Q: A tryptophan sits among the helices at this site on the target, a STAS/SEC14 domain-containing protein from Flavobacterium.

The target sequence is: MNIVITAENRDDYLFVVSKGEIESSQELAVHAGMIYEEFMKYAPKKVLIYQLETTFPTELSAYLTLVNHYIENFSNEAISAKVAVVIAEEYKEIGEFWETVCTNRGFLYHSFTDLDKAERWLLK

The starting nanobody, numbered sequentially along its chain, is: EVQLVESGGGLVQPGGSLRLSCTTSTSIFSLSVLGWYRQAPGKQRELVASIYGNGRAKYADSMKGRFTISRDNARNTVFLEMNNLTTEDTAVYYCNAREYLSFPLVNEYWGQGTQVTVSS

Predicted structure:
Amino acid sequence: MNIVITAENRDDYLFVVSKGEIESSQELAVHAGMIYEEFMKYAPKKVLIYQLETTFPTELSAYLTLVNHYIENFSNEAISAKVAVVIAEEYKEIGEFWETVCTNRGFLYHSFTDLDKAERWLLK
Amino acid sequence: EVQLVESGGGLVQPGGSLRLSCTTSTSIFSLSVLGWYRQAPGKQRELVASIYGNGRAKYADSMKGRFTISRDNARNTVFLEMNNLTTEDTAVYYCNAREYLSFPLVNEYWGQGTQVTVSS
């Protein structure tokens, strides 16, 4: 609902900052779409999504609805960018969940709780 | 399995109006971002308008004020109201749906297109 997404096009990667409280499957979808909009403005090869100031639903049901539908209906081409996500420690399991889903789909994607580690991995 | 069915295209005189509609079969319609794109002969497909499940809408700069996008979640339908049409609006108009999960995961669907022709 009060989701703010900003982007800074740095020399080596797009730096995307997400702030706000996500409380539902609908807000998860809006959040993802807003990040996608920033990504499409620059079409970067590497993106770092900084989410330390974003709160997420902790109930897995918000995520399973989206994933089950995605799996049942998927046929799309993926983006080719390398993606690093930085998420607060209390949401580490949510980050790991999306990392598993994304890597199973062939994306270069990793979730971190430490910005420096994320940046080092992204720039390899 | 997800189908987008457009209607409402046709021939209209300059200054006229048309309302396009698109019905979708997705089970998570209210979570989808719906949009209208158009493609004139010899040109690339371009965004006209898009609308999120929460009602957040975006318009291409050249269409703002003349076109209005809206959605009816109960009927799984997205609309494009087009007013003050000119010959430059002649194109095939395509319905689009994007089902975002978590960046970068998305499913995208397109309709078959509906022709809009503006001529006297």
């Amino acid at each position: 609902m009060n989701i703010v997404i900003t982007a800074e096009n740095r020399d080596d990667y797009l730096f995307v900052v997400s702030k706000g409280e996500i409380e539902s499957s609908q807000e998860l979808a809006v959040h993802a779409g807003m990040i996608y909009e920033e990504f499409m403005k620059y079409a970067p090869k590497k993106v770092l999504i900084y989410q330390l100031e974003t709160t997420f639903p902790t109930e897995l049901s918000a995520y399973l609805t989206l994933v089950n539908h995605y799996i049942e209906n998927f046929s799309n081409e993926a983006i080719s960018a390398k993606v690093a996500v930085v998420i607060a420690e209390e949401y580490k399991e949510i980050g790991e969940f999306w990392e598993t889903v994304c890597t199973n789909r062939g994306f270069l994607y990793h979730s971190f709780t430490d910005l420096d580690k994320a940046e080092r991995w992204l720039l390899k | 399995e997800v189908q987008l069915v457009e209607s409402g295209g046709g021939l209209v005189q300059p200054g006229g109006s048309l309302r396009l509609s698109c019905t979708t079969s997705t089970s998570i319609f209210s979570l989808s971002v719906l949009g209208w794109y158009r493609q004139a002969p010899g040109k690339q497909r371009e965004l006209v308008a898009s609308i999120y499940g929460n009602g957040r809408a975006k318009y291409a700069d050249s269409m703002k004020g003349r076109f209005t996008i809206s959605r009816d979640n109960a009927r799984n339908t997205v609309f494009l109201e087009m007013n003050n049409l000119t010959t430059e609006d002649t194109a095939v108009y395509y319905c689009n749906a994007r089902e975002y999960l978590s960046f970068p995961l998305v499913n995208e669907y397109w309709g078959q297109g509906t022709q809009v022709t503006v001529s006297s």

How do they meet?

A: Every structure and binding outcome here comes from computation, not measurement. The binder's CDR3 lies against that tryptophan, the target's W98, and nearby hydrophobic side chains. CDR1 reaches the target's S25, Q26 and H69, while CDR2 meets its V30, G33 and E37.

Q: Do the substitutions S27T, Y52F and L105V undermine what the starting design does well?

A: Yes, predicted binding weakens, so the start remains the best design so far. T27 keeps the hydrogen bond to the target's H69, but F52, lacking a hydroxyl, loses those to its G33 and E37. In CDR3, the shorter V105 no longer reaches the target's W98, V101 or C102. Either loss could matter.

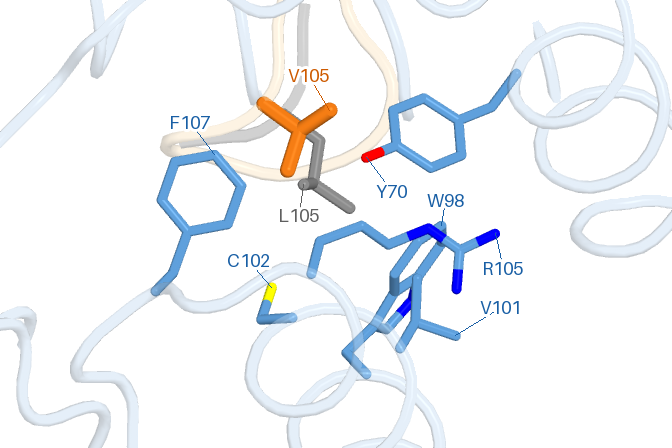
L105V beside the target's Y70, W98 and F107, with the old side chain gray, the new one orange and target residues blue. Dashes in these pictures mark polar contacts in a single prediction; the discussion ignores those that don't recur across predictions.

Q: How would you describe the impact of E99L and L101P on binding?

A: Positive, most likely, and both are carried forward. In CDR3, L99 gives up a hydrogen bond to the target's H69 but still rests against it. P101 keeps leucine's contacts with the target's L66, Y70 and W98. Removing a charge or stiffening the loop may help, though their effects cannot be separated.

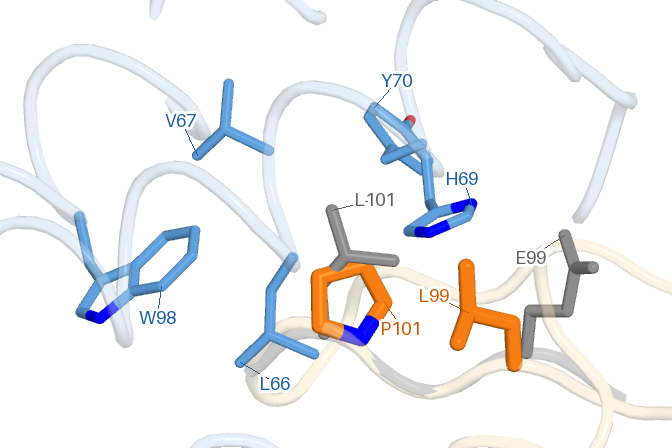
E99L and L101P with the target's L66, H69, Y70 and W98.

Q: What's V33T likely to do to binding?

A: Likely enhance it, so it joins the best design so far. Neither side chain at this CDR1 position steadily touches the target. Elsewhere, the target's N73 gains contact with the binder's N107 but loses a backbone hydrogen bond to the binder's Y109. That exchange does not clearly explain the gain.

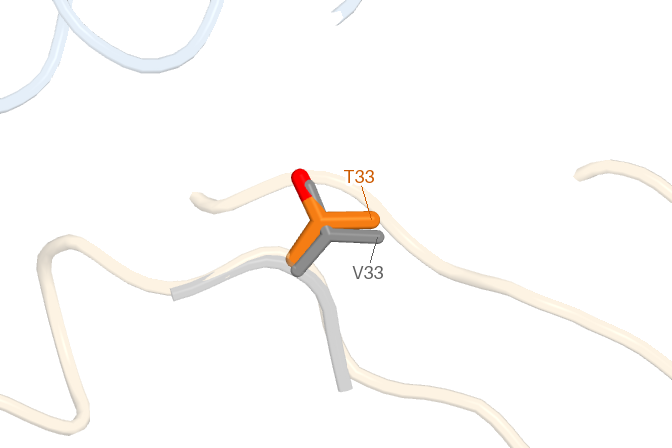
V33T, with no target residue close enough to draw.

Q: Do I28M, G53R and Y100Q undermine the best design so far?

A: Yes, severely by prediction, and they are dropped. No reliable binding arrangement emerges. Previously, I28 touched the target's H69, G53's backbone hydrogen-bonded to its Q26, and Y100 covered its A32, G33 and Y36. Arginine may crowd the space glycine occupied, or glutamine may poorly replace a flat ring.

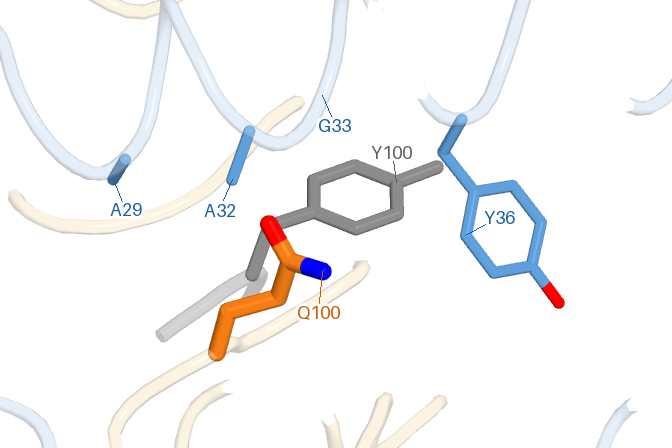
Y100Q overlaid on the earlier pose, near the target's A32, G33 and Y36.

Q: What is the impact of L31R with Y109L?

A: Strongly negative, most likely, so neither stays. The variant cannot be placed with confidence. L31 had leaned on the target's S25 and Q26, while the binder's Y109 hydrogen-bonded to the target's H69 and touched its N73. Leucine cannot supply that bond, and arginine adds length and charge, but the cause is unresolved.

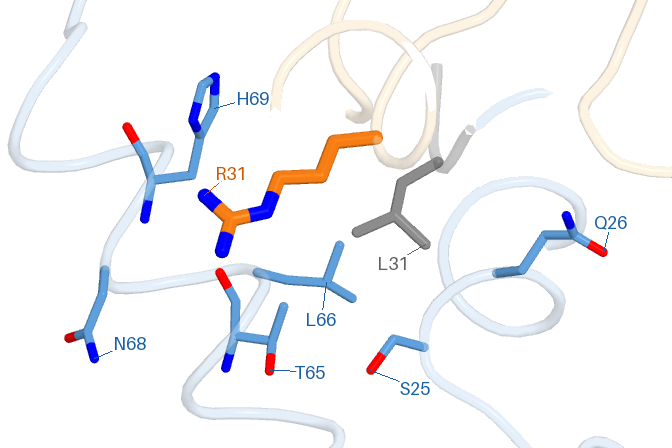
L31R overlaid on the earlier pose, near the target's S25, Q26 and H69.

Q: What's L105W likely to do?

A: Likely diminish binding sharply, so leucine stays. Tryptophan keeps the target's Y70 and F107 and reaches its R105, but loses its W98 and C102. The binder's P101 also leaves the target's L66. The broad ring seems too large for the space leucine fills.

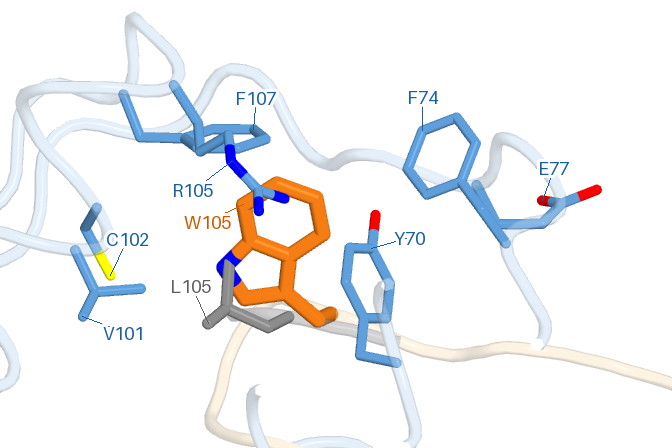
L105W among the target's Y70, C102, R105 and F107.

Q: Do L31I and F103G undermine the interface?

A: Yes, predicted binding falls steeply, and both are discarded. There is no dependable model of the complex. F103 had nestled among the target's I35, Y36, F39, V47, I49, I79 and V83, and glycine would leave that hydrophobic pocket empty. This is the likelier cause, although L31I also changes the shape presented to the target's S25 and Q26.

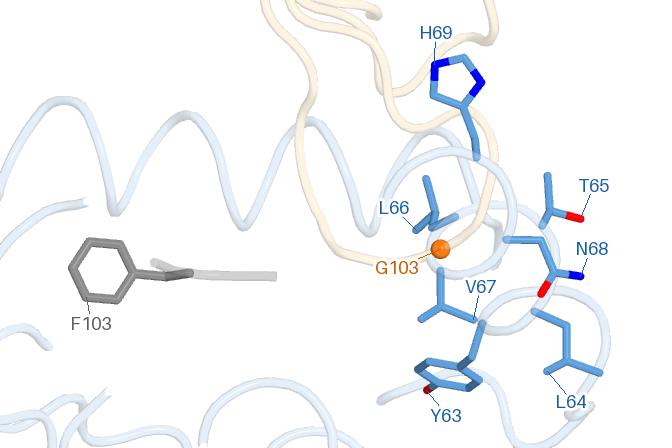
F103G overlaid on the earlier pose, with the target's Y63 through H69.

Q: How would you describe the impact of I28Y, F103Y and L105V?

A: Very negative, most likely, and none is kept. The binder's placement becomes uncertain. Y103 would bring a hydroxyl into the greasy pocket, V105 shortens a well-packed side chain, and Y28 adds bulk beside the target's H69. Any of these could contribute.

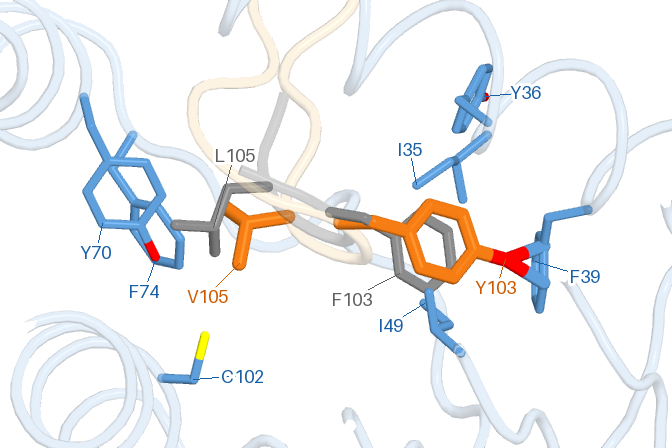
F103Y and L105V with the target's I35, Y36, F39, I49 and Y70.

Q: What's P104F likely to do to binding?

A: Likely diminish it greatly, so proline remains. F104 keeps proline's contacts with the target's I79, F107 and Y109, adding its C102 and a backbone hydrogen bond to I79. However, the binder's F103 trades the target's Y36 and V47 for its A32 and Y109, and P101 leaves the target's W98. Local gains apparently come at the neighbors' expense.

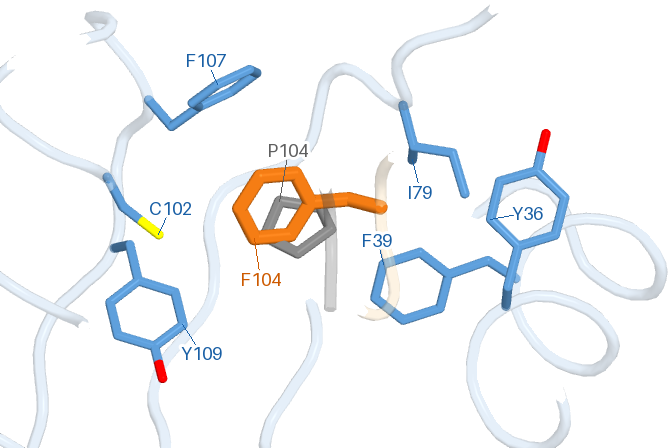
P104F with the target's I79, C102, F107 and Y109.

Q: Do L31Y and Y109F undermine the best design so far?

A: Yes, they are predicted to weaken binding and are set aside. Y31 keeps the target's S25 and Q26 and extends to its T65, L66 and H69. The binder's F109 still touches the target's N73 but, without a hydroxyl, loses the hydrogen bond to its H69. Wider contact does not rescue this pair.

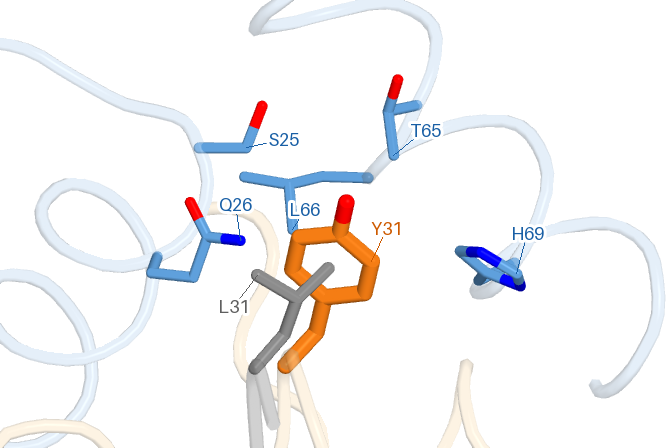
L31Y with the target's S25, Q26, T65, L66 and H69.

Q: And the impact of F103V with L105N?

A: Heavily negative, most likely, so both are dropped. No trustworthy arrangement is found. Valine probably underfills F103's pocket, while asparagine puts a polar amide where leucine met the target's Y70, W98, C102 and F107.

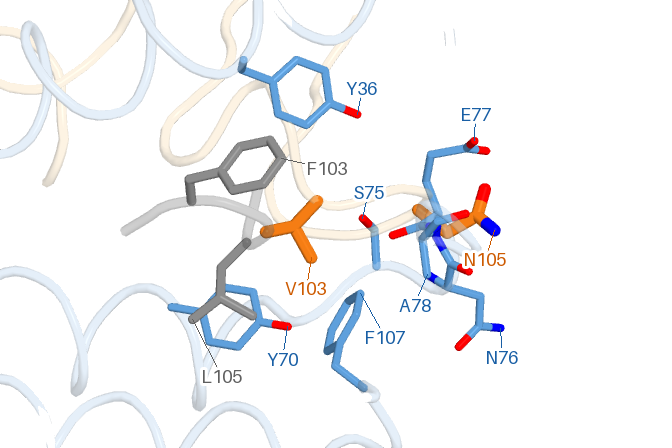
F103V and L105N overlaid on the earlier pose, with the target's Y36, Y70 and F107.

Q: What are I28V, P101M and N107W likely to do?

A: Likely nothing much, and the best design so far stands. V28 still touches the target's H69, and M101 keeps its L66, Y70 and W98. The binder's W107 exchanges contacts with the target's Y70 and N73, including a backbone hydrogen bond, for its H69 and F74. These positions may be tolerant, or gains may offset losses.

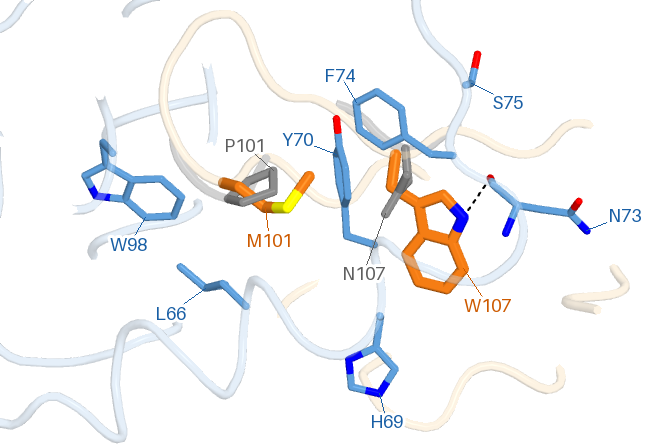
P101M and N107W with the target's L66, H69, Y70, F74 and W98.

Q: Does P104V undermine the interface?

A: Yes, the predicted loss is large, and it is not kept. Valine gains a backbone hydrogen bond to the target's I79 but loses the target's Y109. As with P104F, the binder's F103 leaves the target's Y36 and V47, and P101 leaves its W98. Since such different side chains cause similar shifts, proline's backbone constraint probably positions the loop.

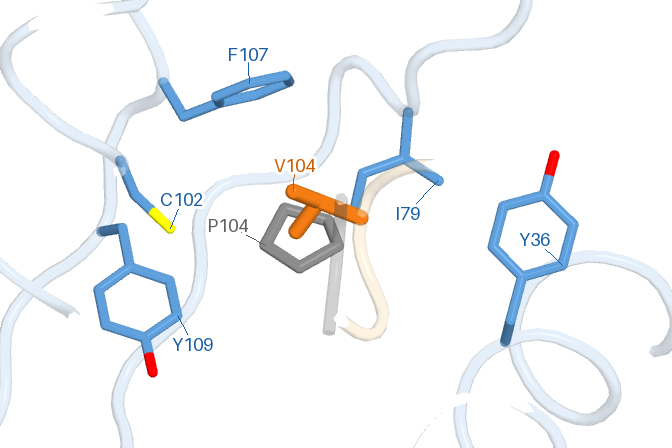
P104V with the target's I79, F107 and Y109.

Q: How would you describe the impact of S102G?

A: Negligible, most likely, and serine stays. Serine rested on the target's W98, whereas glycine only grazes that residue and its A32. The binder's F103 gains a backbone hydrogen bond to W98, perhaps compensating for contacts lost by its P101, L105 and N107.

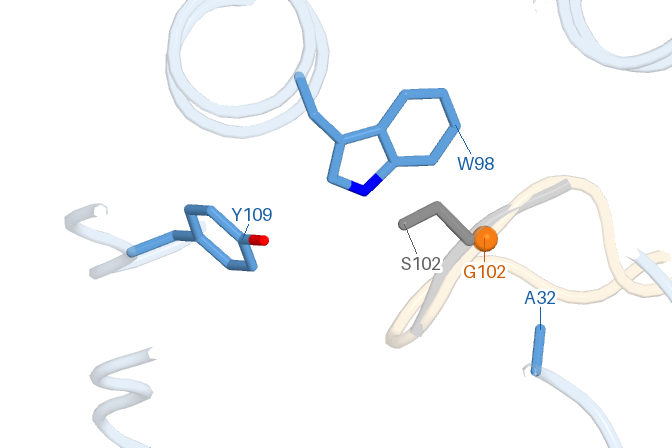
S102G near the target's A32 and W98.

Q: What are L31T and N54T likely to do?

A: Likely diminish binding substantially, so neither is retained. T31 leaves the target's S25 and Q26 for its L66. In CDR2, T54 keeps the target's M1 but loses its V30. The binder's Y52 also loses the target's M34. Both replacements may fit this helix less well.

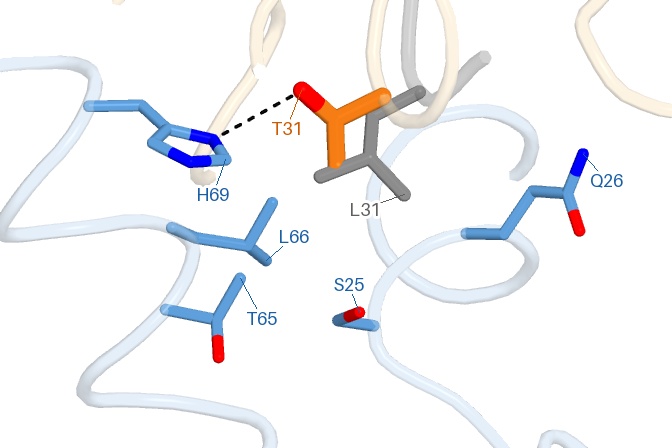
L31T with the target's S25, Q26 and L66.

Q: Do F103N and P104V undermine the best design so far?

A: Yes, drastically by prediction, and they are discarded. The modelled complex is unreliable. Asparagine seems ill suited to F103's hydrophobic pocket, but P104V already fares badly alone, so asparagine's share is unclear.

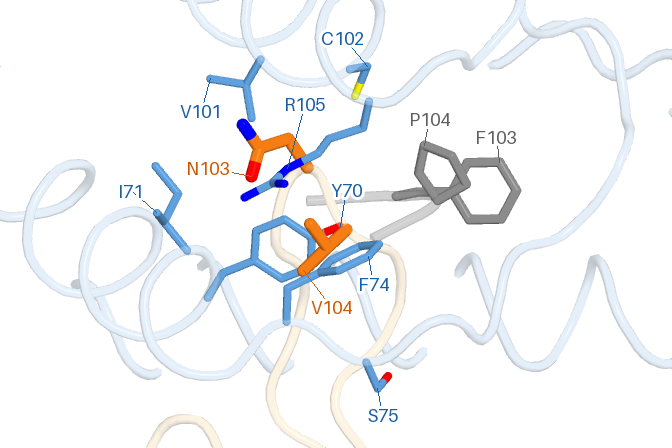
F103N and P104V overlaid on the earlier pose, with the target's Y70, F74 and C102.

Q: What is the impact of S30D, L34M and G53A?

A: Positive, most likely, and all are carried forward. D30 preserves serine's backbone hydrogen bond to the target's Q26, and the binder's M34, like leucine, makes no steady target contact. A53 replaces glycine's backbone hydrogen bond to the same Q26 with packing against it. A small methyl group may suit that spot, but no substitution is isolated.

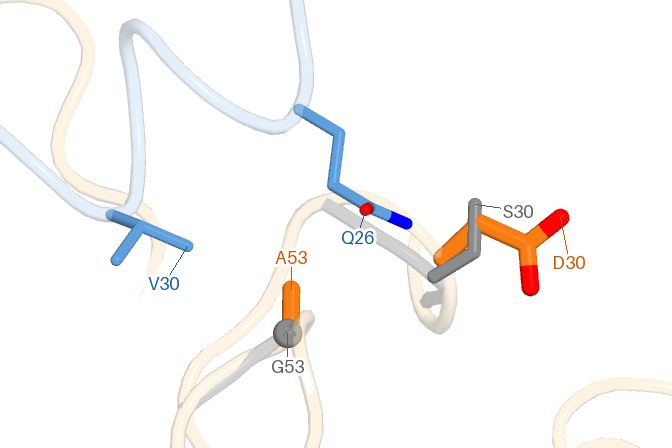
S30D and G53A with the target's Q26 and V30.

Q: Which design comes out best overall?

A: The one combining S30D, V33T, L34M, G53A, E99L and L101P. It has a confidently modelled interface and is predicted to bind far better than the start.

Its sequence is: EVQLVESGGGLVQPGGSLRLSCTTSTSIFDLSTMGWYRQAPGKQRELVASIYANGRAKYADSMKGRFTISRDNARNTVFLEMNNLTTEDTAVYYCNARLYPSFPLVNEYWGQGTQVTVSS

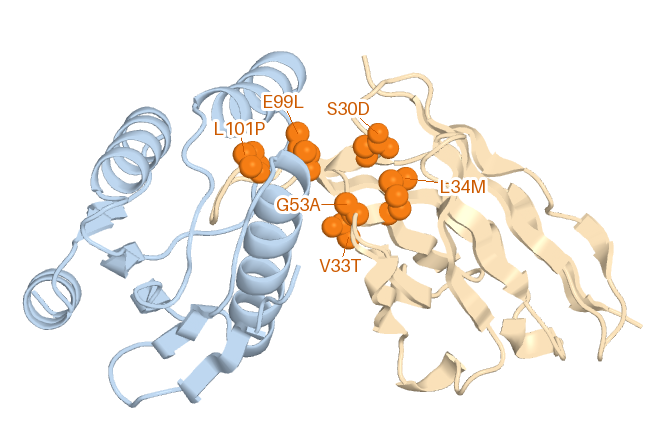
The final complex, with the target pale blue, the binder pale orange and side chains differing from the start as orange spheres.

Q: What does this target want from a binder?

A: The predictions favor a hydrophobic, firmly shaped CDR3. The clearest preferences are proline at binder position 104 and leucine at 105, against the target's Y70, W98, C102 and F107. They also favor F103 in the pocket around the target's I35, Y36, F39 and I49, although it is only ever changed alongside other positions.

Around that core, the favored binder has Y100 over the target's A32 and G33, L31 against its S25 and Q26, a small residue at 53, and tyrosines at 52 and 109 for hydrogen bonding. L99 with P101 is favored as a pair, as is T33 alone, while position 102 tolerates glycine.

The predictions argue against replacing P104, putting tryptophan at 105, or making 103 or 105 smaller or more polar. Extra contacts appear to be of little use when they pull the neighboring CDR3 side chains out of place.